The target is a DUF2789 domain-containing protein from Pseudomonadota, possibly a single domain of the full protein.

Target sequence: MQNHLRTLPELFAQLGLDETPEEFVRRHAPLAPDVALEEAPFWSDAQKAFLATELARDADWAILIDRLDARLRDAPDLPMH

Starting minibinder sequence: SVEDLFKKLIRVFYRENSLDAVERAAREIFEKFRISRRDFREGYEFAEAVYEQVDDEKEKRNFRYMMELLVRVFAEYLAQ

All structures and effects on binding described here were computed, with outcomes reflecting how a prediction model judged the interface, and none was measured.

The binder with R15Y was predicted to bind less avidly than the parent sequence, meaning the best design so far, which at this point was the starting one. Binder R15, in helix 1, had rested against target D66 and formed a salt bridge with it. Tyrosine is bulky and uncharged, so it probably suited that acidic site less well, although the variant could not be placed reliably on the target. The edit was dropped.

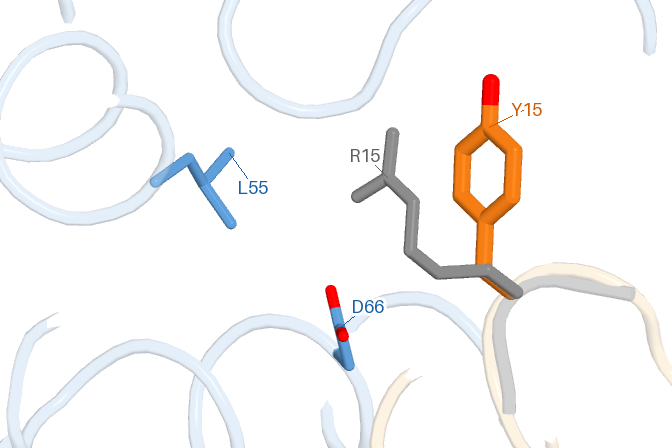
R15Y near target L55 and D66, with the old side chain in gray, the new one in orange and target residues in blue. Throughout, dashed lines are the polar contacts of just the one model drawn; a bond that most other predictions lack is treated as absent in the text.

Once K8R+Y14M+N62K was made, the predicted interaction was severely undermined. In the parent sequence, K8 had paired with target D58, Y14 had lain against target D66 and R67, and N62 in helix 4 had hydrogen-bonded to the target backbone at P76 and L78. Losing the aromatic ring or the short amide could have been costly, but without a dependable model of the complex, no single edit could be blamed. All three were discarded.

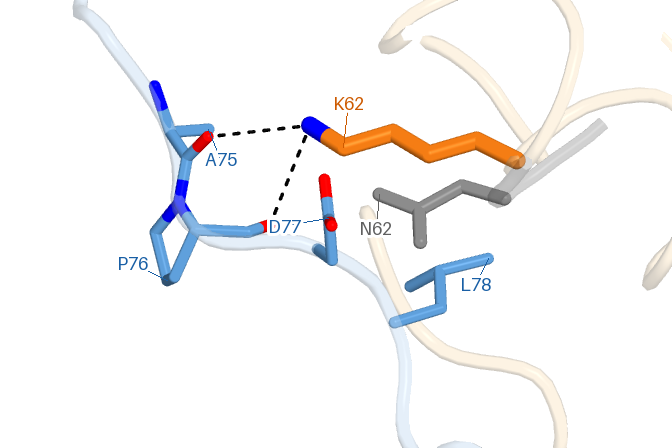
N62K beside target A75, P76, D77 and L78.

Introducing K7M+Q53K+E68Q gave looser predicted binding. Binder K7 had bridged to target D60 and leaned on target I63, Q53 in helix 3 had touched target L5 and hydrogen-bonded to the backbone of target R6, and E68 had only grazed target M80. Every edit altered a charge, but the variant's placement was too uncertain to show which mattered, and none was kept.

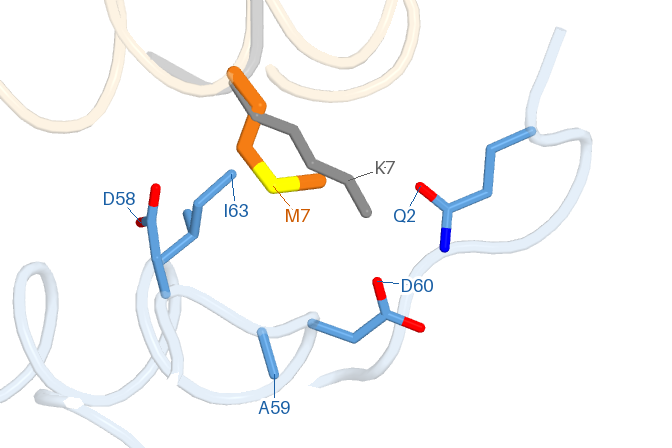
K7M with target Q2, D58, A59, D60 and I63.

The binder with L19W was expected to bind about as avidly as the parent sequence. In helix 2, tryptophan kept leucine's contact with target L78 and added a hydrogen bond to the backbone of target P79. However, binder F13 and N62 both lost their hold on target L78, so the larger ring seemed to trade one set of contacts for another. L19 stayed.

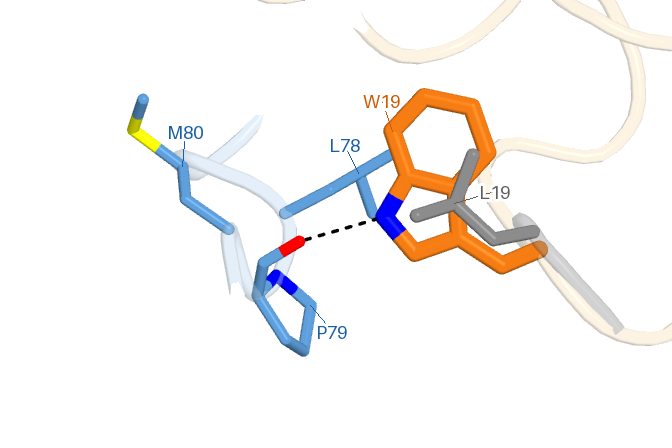
L19W next to target L78, P79 and M80.

With Y65Q, the modelled interaction was essentially preserved. Binder Y65, in helix 4, had lain on target M80, whereas glutamine only brushed target L78, P79 and M80. Binder Q53 also lost its hydrogen bond to target R6. Neither contact appeared essential, but the edit brought no gain and was set aside.

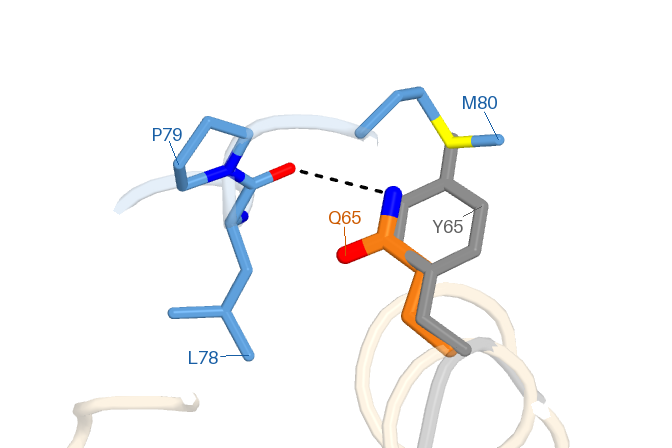
Y65Q alongside target L78, P79 and M80.

When N17Q was introduced, the prediction was tighter binding. From the loop after helix 1, asparagine had made only glancing contact with target A75, P76 and L78. Glutamine settled against target A75 and P76, probably because its extra methylene supplied the reach while keeping a polar tip. This variant became the parent sequence.

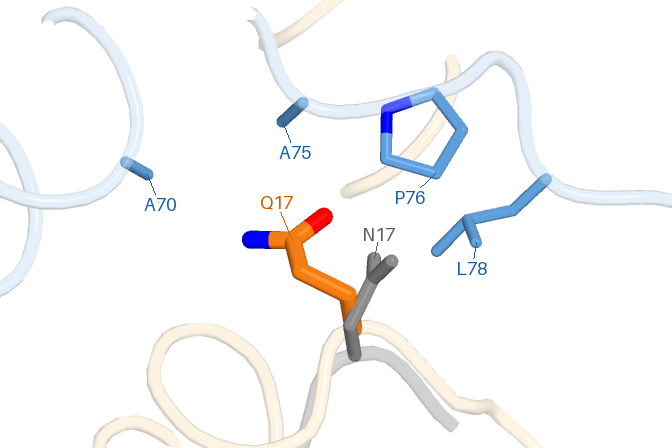
N17Q with target A70, A75, P76 and L78.

The binder with Y14S+R15K+F46L was predicted to bind less avidly than its parent. Serine at 14 still touched target D66 but no longer reached target R67, and lysine at 15 rested on target D66 as arginine had. In helix 3, F46 had covered target L5 and I63, while leucine merely skimmed L5. Binder Q17 also slipped off target P76. New links from binder Q53 to target R67 and from binder D56 to target R71 evidently did not compensate for the lost packing, and the edits were rejected.

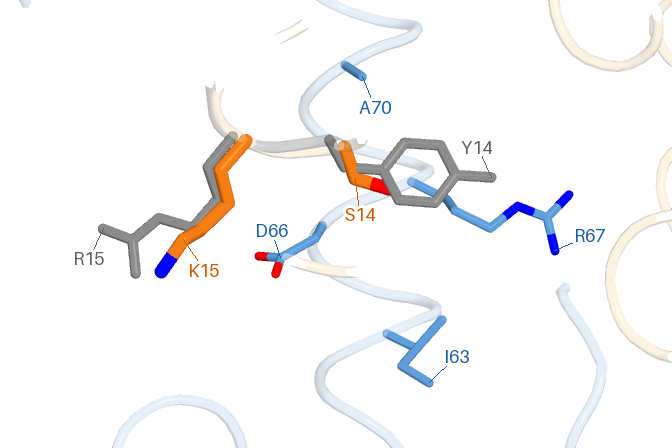
Y14S and R15K facing target I63, D66, R67 and A70.

Once F13L+F46L+V54I was made, the predicted interaction was strengthened. Both leucines made less contact than the rings they replaced: binder L13, in helix 1, just grazed target L78, and binder L46 just grazed target L5. At loop position 54, isoleucine remained as marginal to target R67 as valine had been. The contacts did not explain the gain, though F46L was clearly tolerable in this company. All three edits entered the parent sequence.

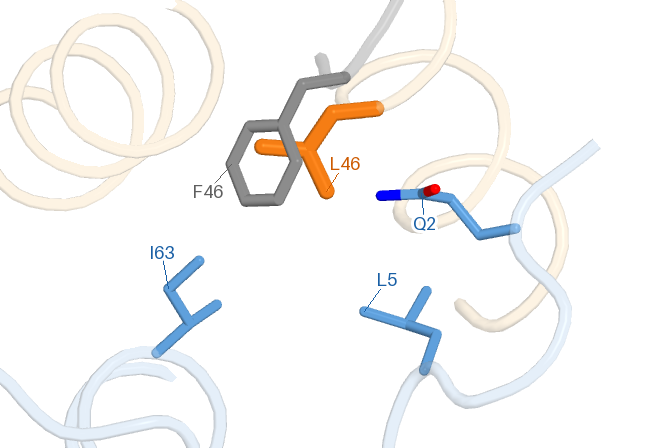
F46L near target Q2, L5 and I63.

Introducing D56E left predicted binding steady. Binder D56, in the loop before helix 4, had sat against target R71, and the longer glutamate kept the charge but scarcely reached that residue. The fit there seemed to matter little, and D56 was retained.

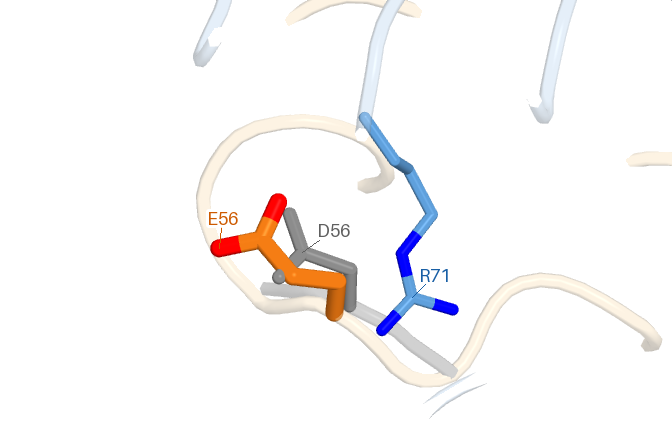
D56E beside target R71.

The binder with R11K+D20N+L46I was expected to bind less avidly than the parent sequence. Binder R11, in helix 1, had bridged target D58 and D66 while lying across target A62 and I63, and lysine kept only the D58 bridge. Position 20 had no stable target contact either way, and position 46 stayed peripheral. Binder R15 gained a bridge to target D66 and binder N62 a contact with target D77. Losing arginine's broad, two-acid grip was the likeliest cause, though it was not tested alone. The parent was unchanged.

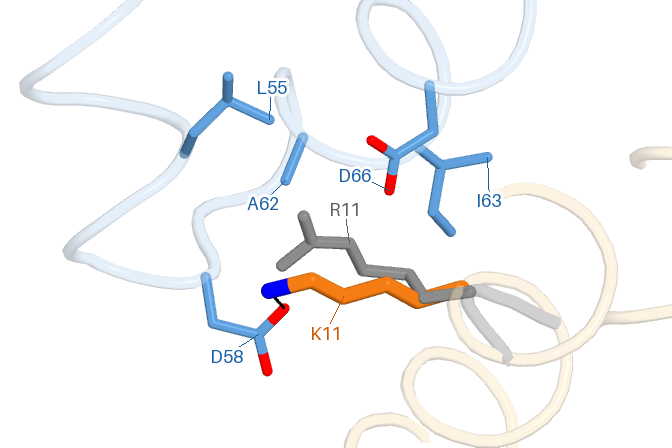
R11K among target L55, D58, A62, I63 and D66.

With Y65M, the computed interaction held at about the parent's level. Flexible, nonpolar methionine kept tyrosine's contact with target M80 and also reached target L78. As with glutamine earlier, changing the packing here made little difference, so Y65 remained.

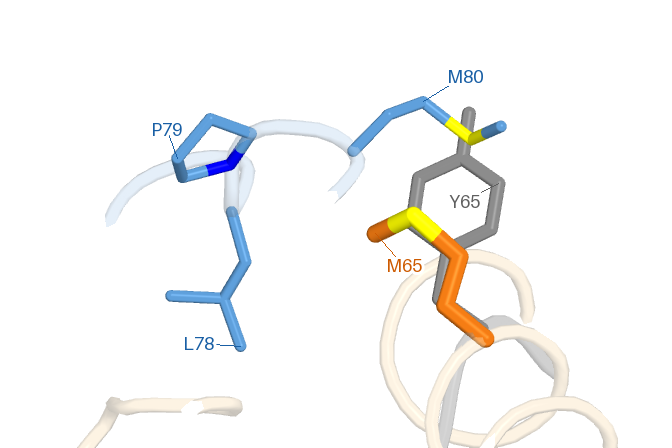
Y65M against target L78, P79 and M80.

Introducing K7R produced tighter predicted binding. In helix 1, lysine had paired with target D60 and touched target I63. Arginine gave up that salt bridge, but hydrogen-bonded to the backbone of target D58 and spread across target D58, A59 and I63. Binder V50 also gained contact with target I63. The flat guanidinium group seemed to offer a broader fit that outweighed the lost charge pair, and K7R joined the parent sequence.

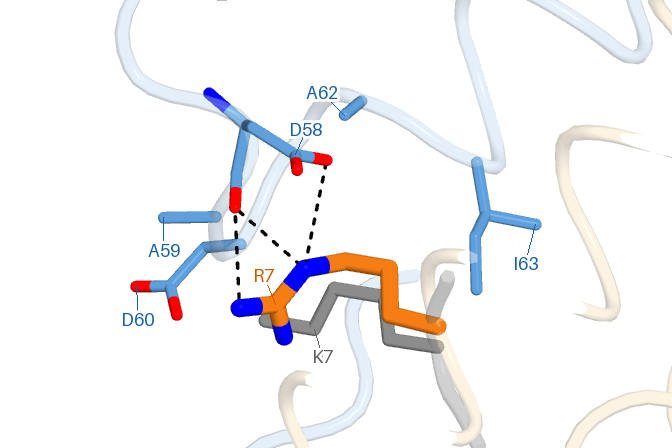
K7R with target D58, A59, D60, A62 and I63.

The binder with L13R+L46A+Y65I was predicted to bind far less avidly than its parent. None of the new side chains held a stable contact, so the light touches on target L78, L5 and I63 vanished along with the packing on target M80. Binder R7 also loosened from target D58, and Q17 left target A75 and P76. Adding a charge and shrinking a side chain at nonpolar positions may have disturbed the helical bundle itself, but the effects could not be separated. The variant was discarded.

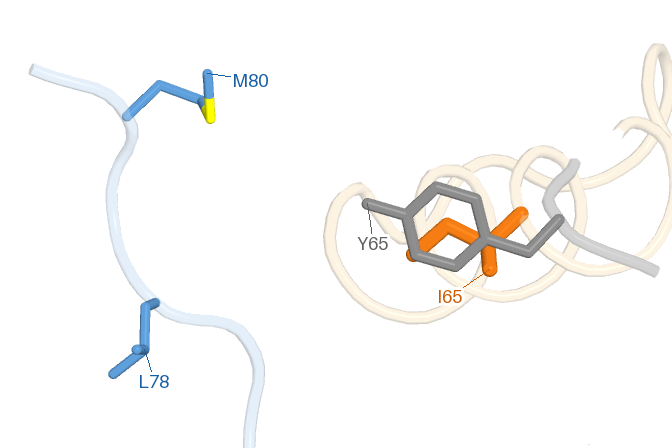
Y65I near target L78 and M80.

Once R61N was made, the predicted interaction was more or less preserved. Binder R61, in helix 4, had formed a salt bridge with target D77, while the short, neutral asparagine made no lasting contact. That bridge appeared dispensable, perhaps because water competed for both charges. With nothing gained, R61 stayed.

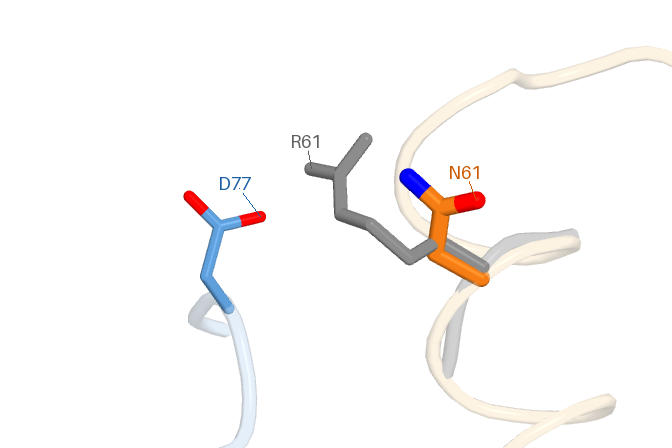
R61N beside target D77.

When I54D was introduced, the prediction was much looser binding. Where isoleucine had only skimmed target R67, aspartate bridged to both R67 and R71 of the target. Binder D55 also paired with target R71, and Y14 gained contacts with target I63 and R67. Yet binder E59 lost its salt bridge to target R67. The new acid may have displaced a better pairing, or the binder's loop may have needed a nonpolar residue to hold its shape. Despite the added contacts, the edit was rejected.

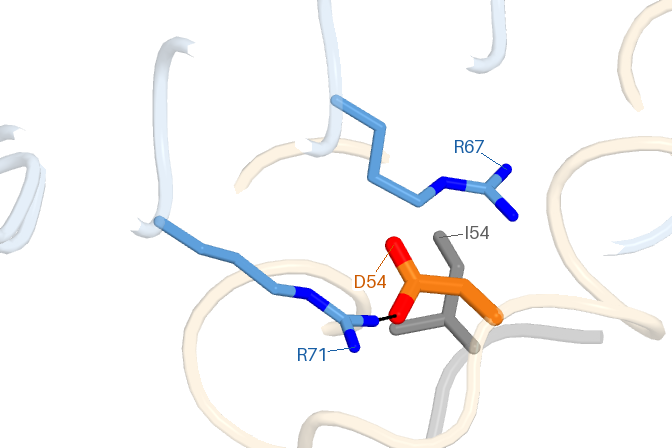
I54D facing target R67 and R71.

The binder with L13F was expected to bind about as avidly as the parent sequence. Restoring phenylalanine renewed the packing on target L78 that leucine had mostly given up. Either nonpolar residue therefore seemed adequate, suggesting that F13L had not driven the earlier three-edit gain. L13 was kept.

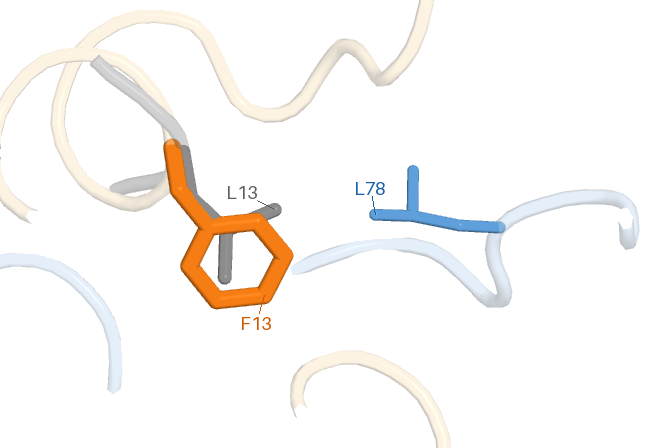
L13F next to target L78.

Once R7M+L13R+K58Q was made, the modelled interaction was badly undermined. Methionine at 7 kept only the contact with target I63. Binder K58, in helix 4, had bridged to target D74, hydrogen-bonded to the backbone of target A75 and lain along target P76 and D77, whereas glutamine touched only target P79. Binder R13 found target D77 and M80, but Q17 and V50 lost their respective contacts with target A75 and P76 and with target I63. Two well-connected basic residues went at once and L13R recurred, so the blame could not be divided. None of the edits was kept.

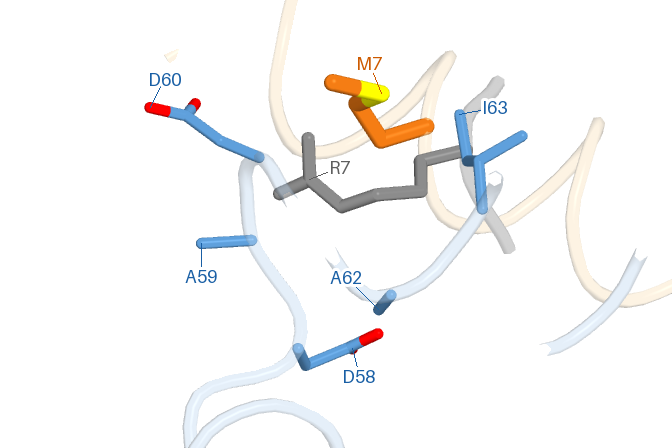
R7M with target D58, A59, D60, A62 and I63.

Introducing E59A gave far looser predicted binding. Alanine in helix 4 made no stable contact, removing the salt bridge to target R67, and binder R7 lost its hydrogen bond to the backbone of target D58. A new hydrogen bond from binder Q53 to target R67 was apparently no substitute. This single edit pointed to E59 as an anchor, in keeping with the I54D result, and glutamate stayed.

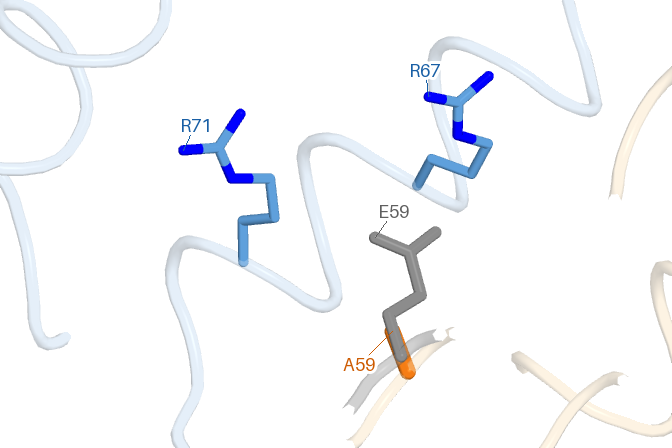
E59A near target R67 and R71.

The binder with E59K was predicted to bind much less avidly than the parent sequence. The edit put a positive charge where glutamate had paired with target R67, and no trustworthy arrangement of the complex emerged. Repulsion was plausible, but the alanine result suggested that losing the acid was already enough. The edit was dropped.

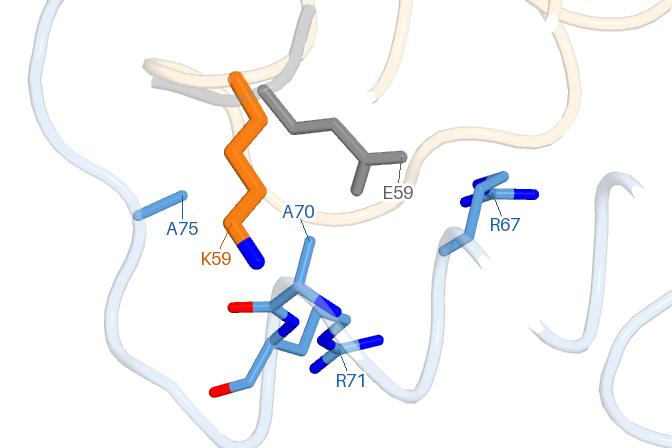
E59K, superimposed on the parent's pose, with target R67, A70, R71 and A75.

The best design overall carried K7R+F13L+N17Q+F46L+V54I. It was predicted to bind far better than the starting design, with a confidently modelled interface.

Final sequence: SVEDLFRKLIRVLYREQSLDAVERAAREIFEKFRISRRDFREGYELAEAVYEQIDDEKEKRNFRYMMELLVRVFAEYLAQ

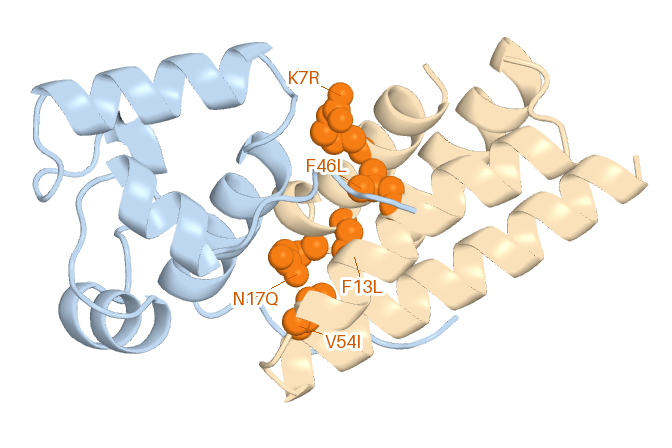
The whole final complex, with the target in pale blue, the binder in pale orange and side chains that differ from the start as orange spheres.

For this target, the predictions favored an acid at binder position 59 to meet target R67, arginine at 7 to cover target D58, A59 and I63, and glutamine at 17 to reach target A75 and P76. Arginine at 15 was preferred to tyrosine beside target D66. Evidence from combined edits also supported keeping binder R11 between target D58 and D66, the Y14 ring on target D66 and R67, and K58, N62 and Q53 where they hydrogen-bonded to the target backbone. Binder I10, L19 and V50 supplied nonpolar packing on target I63, L78 and L5, while positions 56, 61 and 65 tolerated some substitution, and 13 accepted leucine or phenylalanine.

The predictions argued against removing or reversing the charge at binder position 59, placing aspartate at 54 and, less certainly, putting arginine at 13 or alanine at 46. Extra contacts brought no predicted benefit when they displaced the ones already holding the interface together.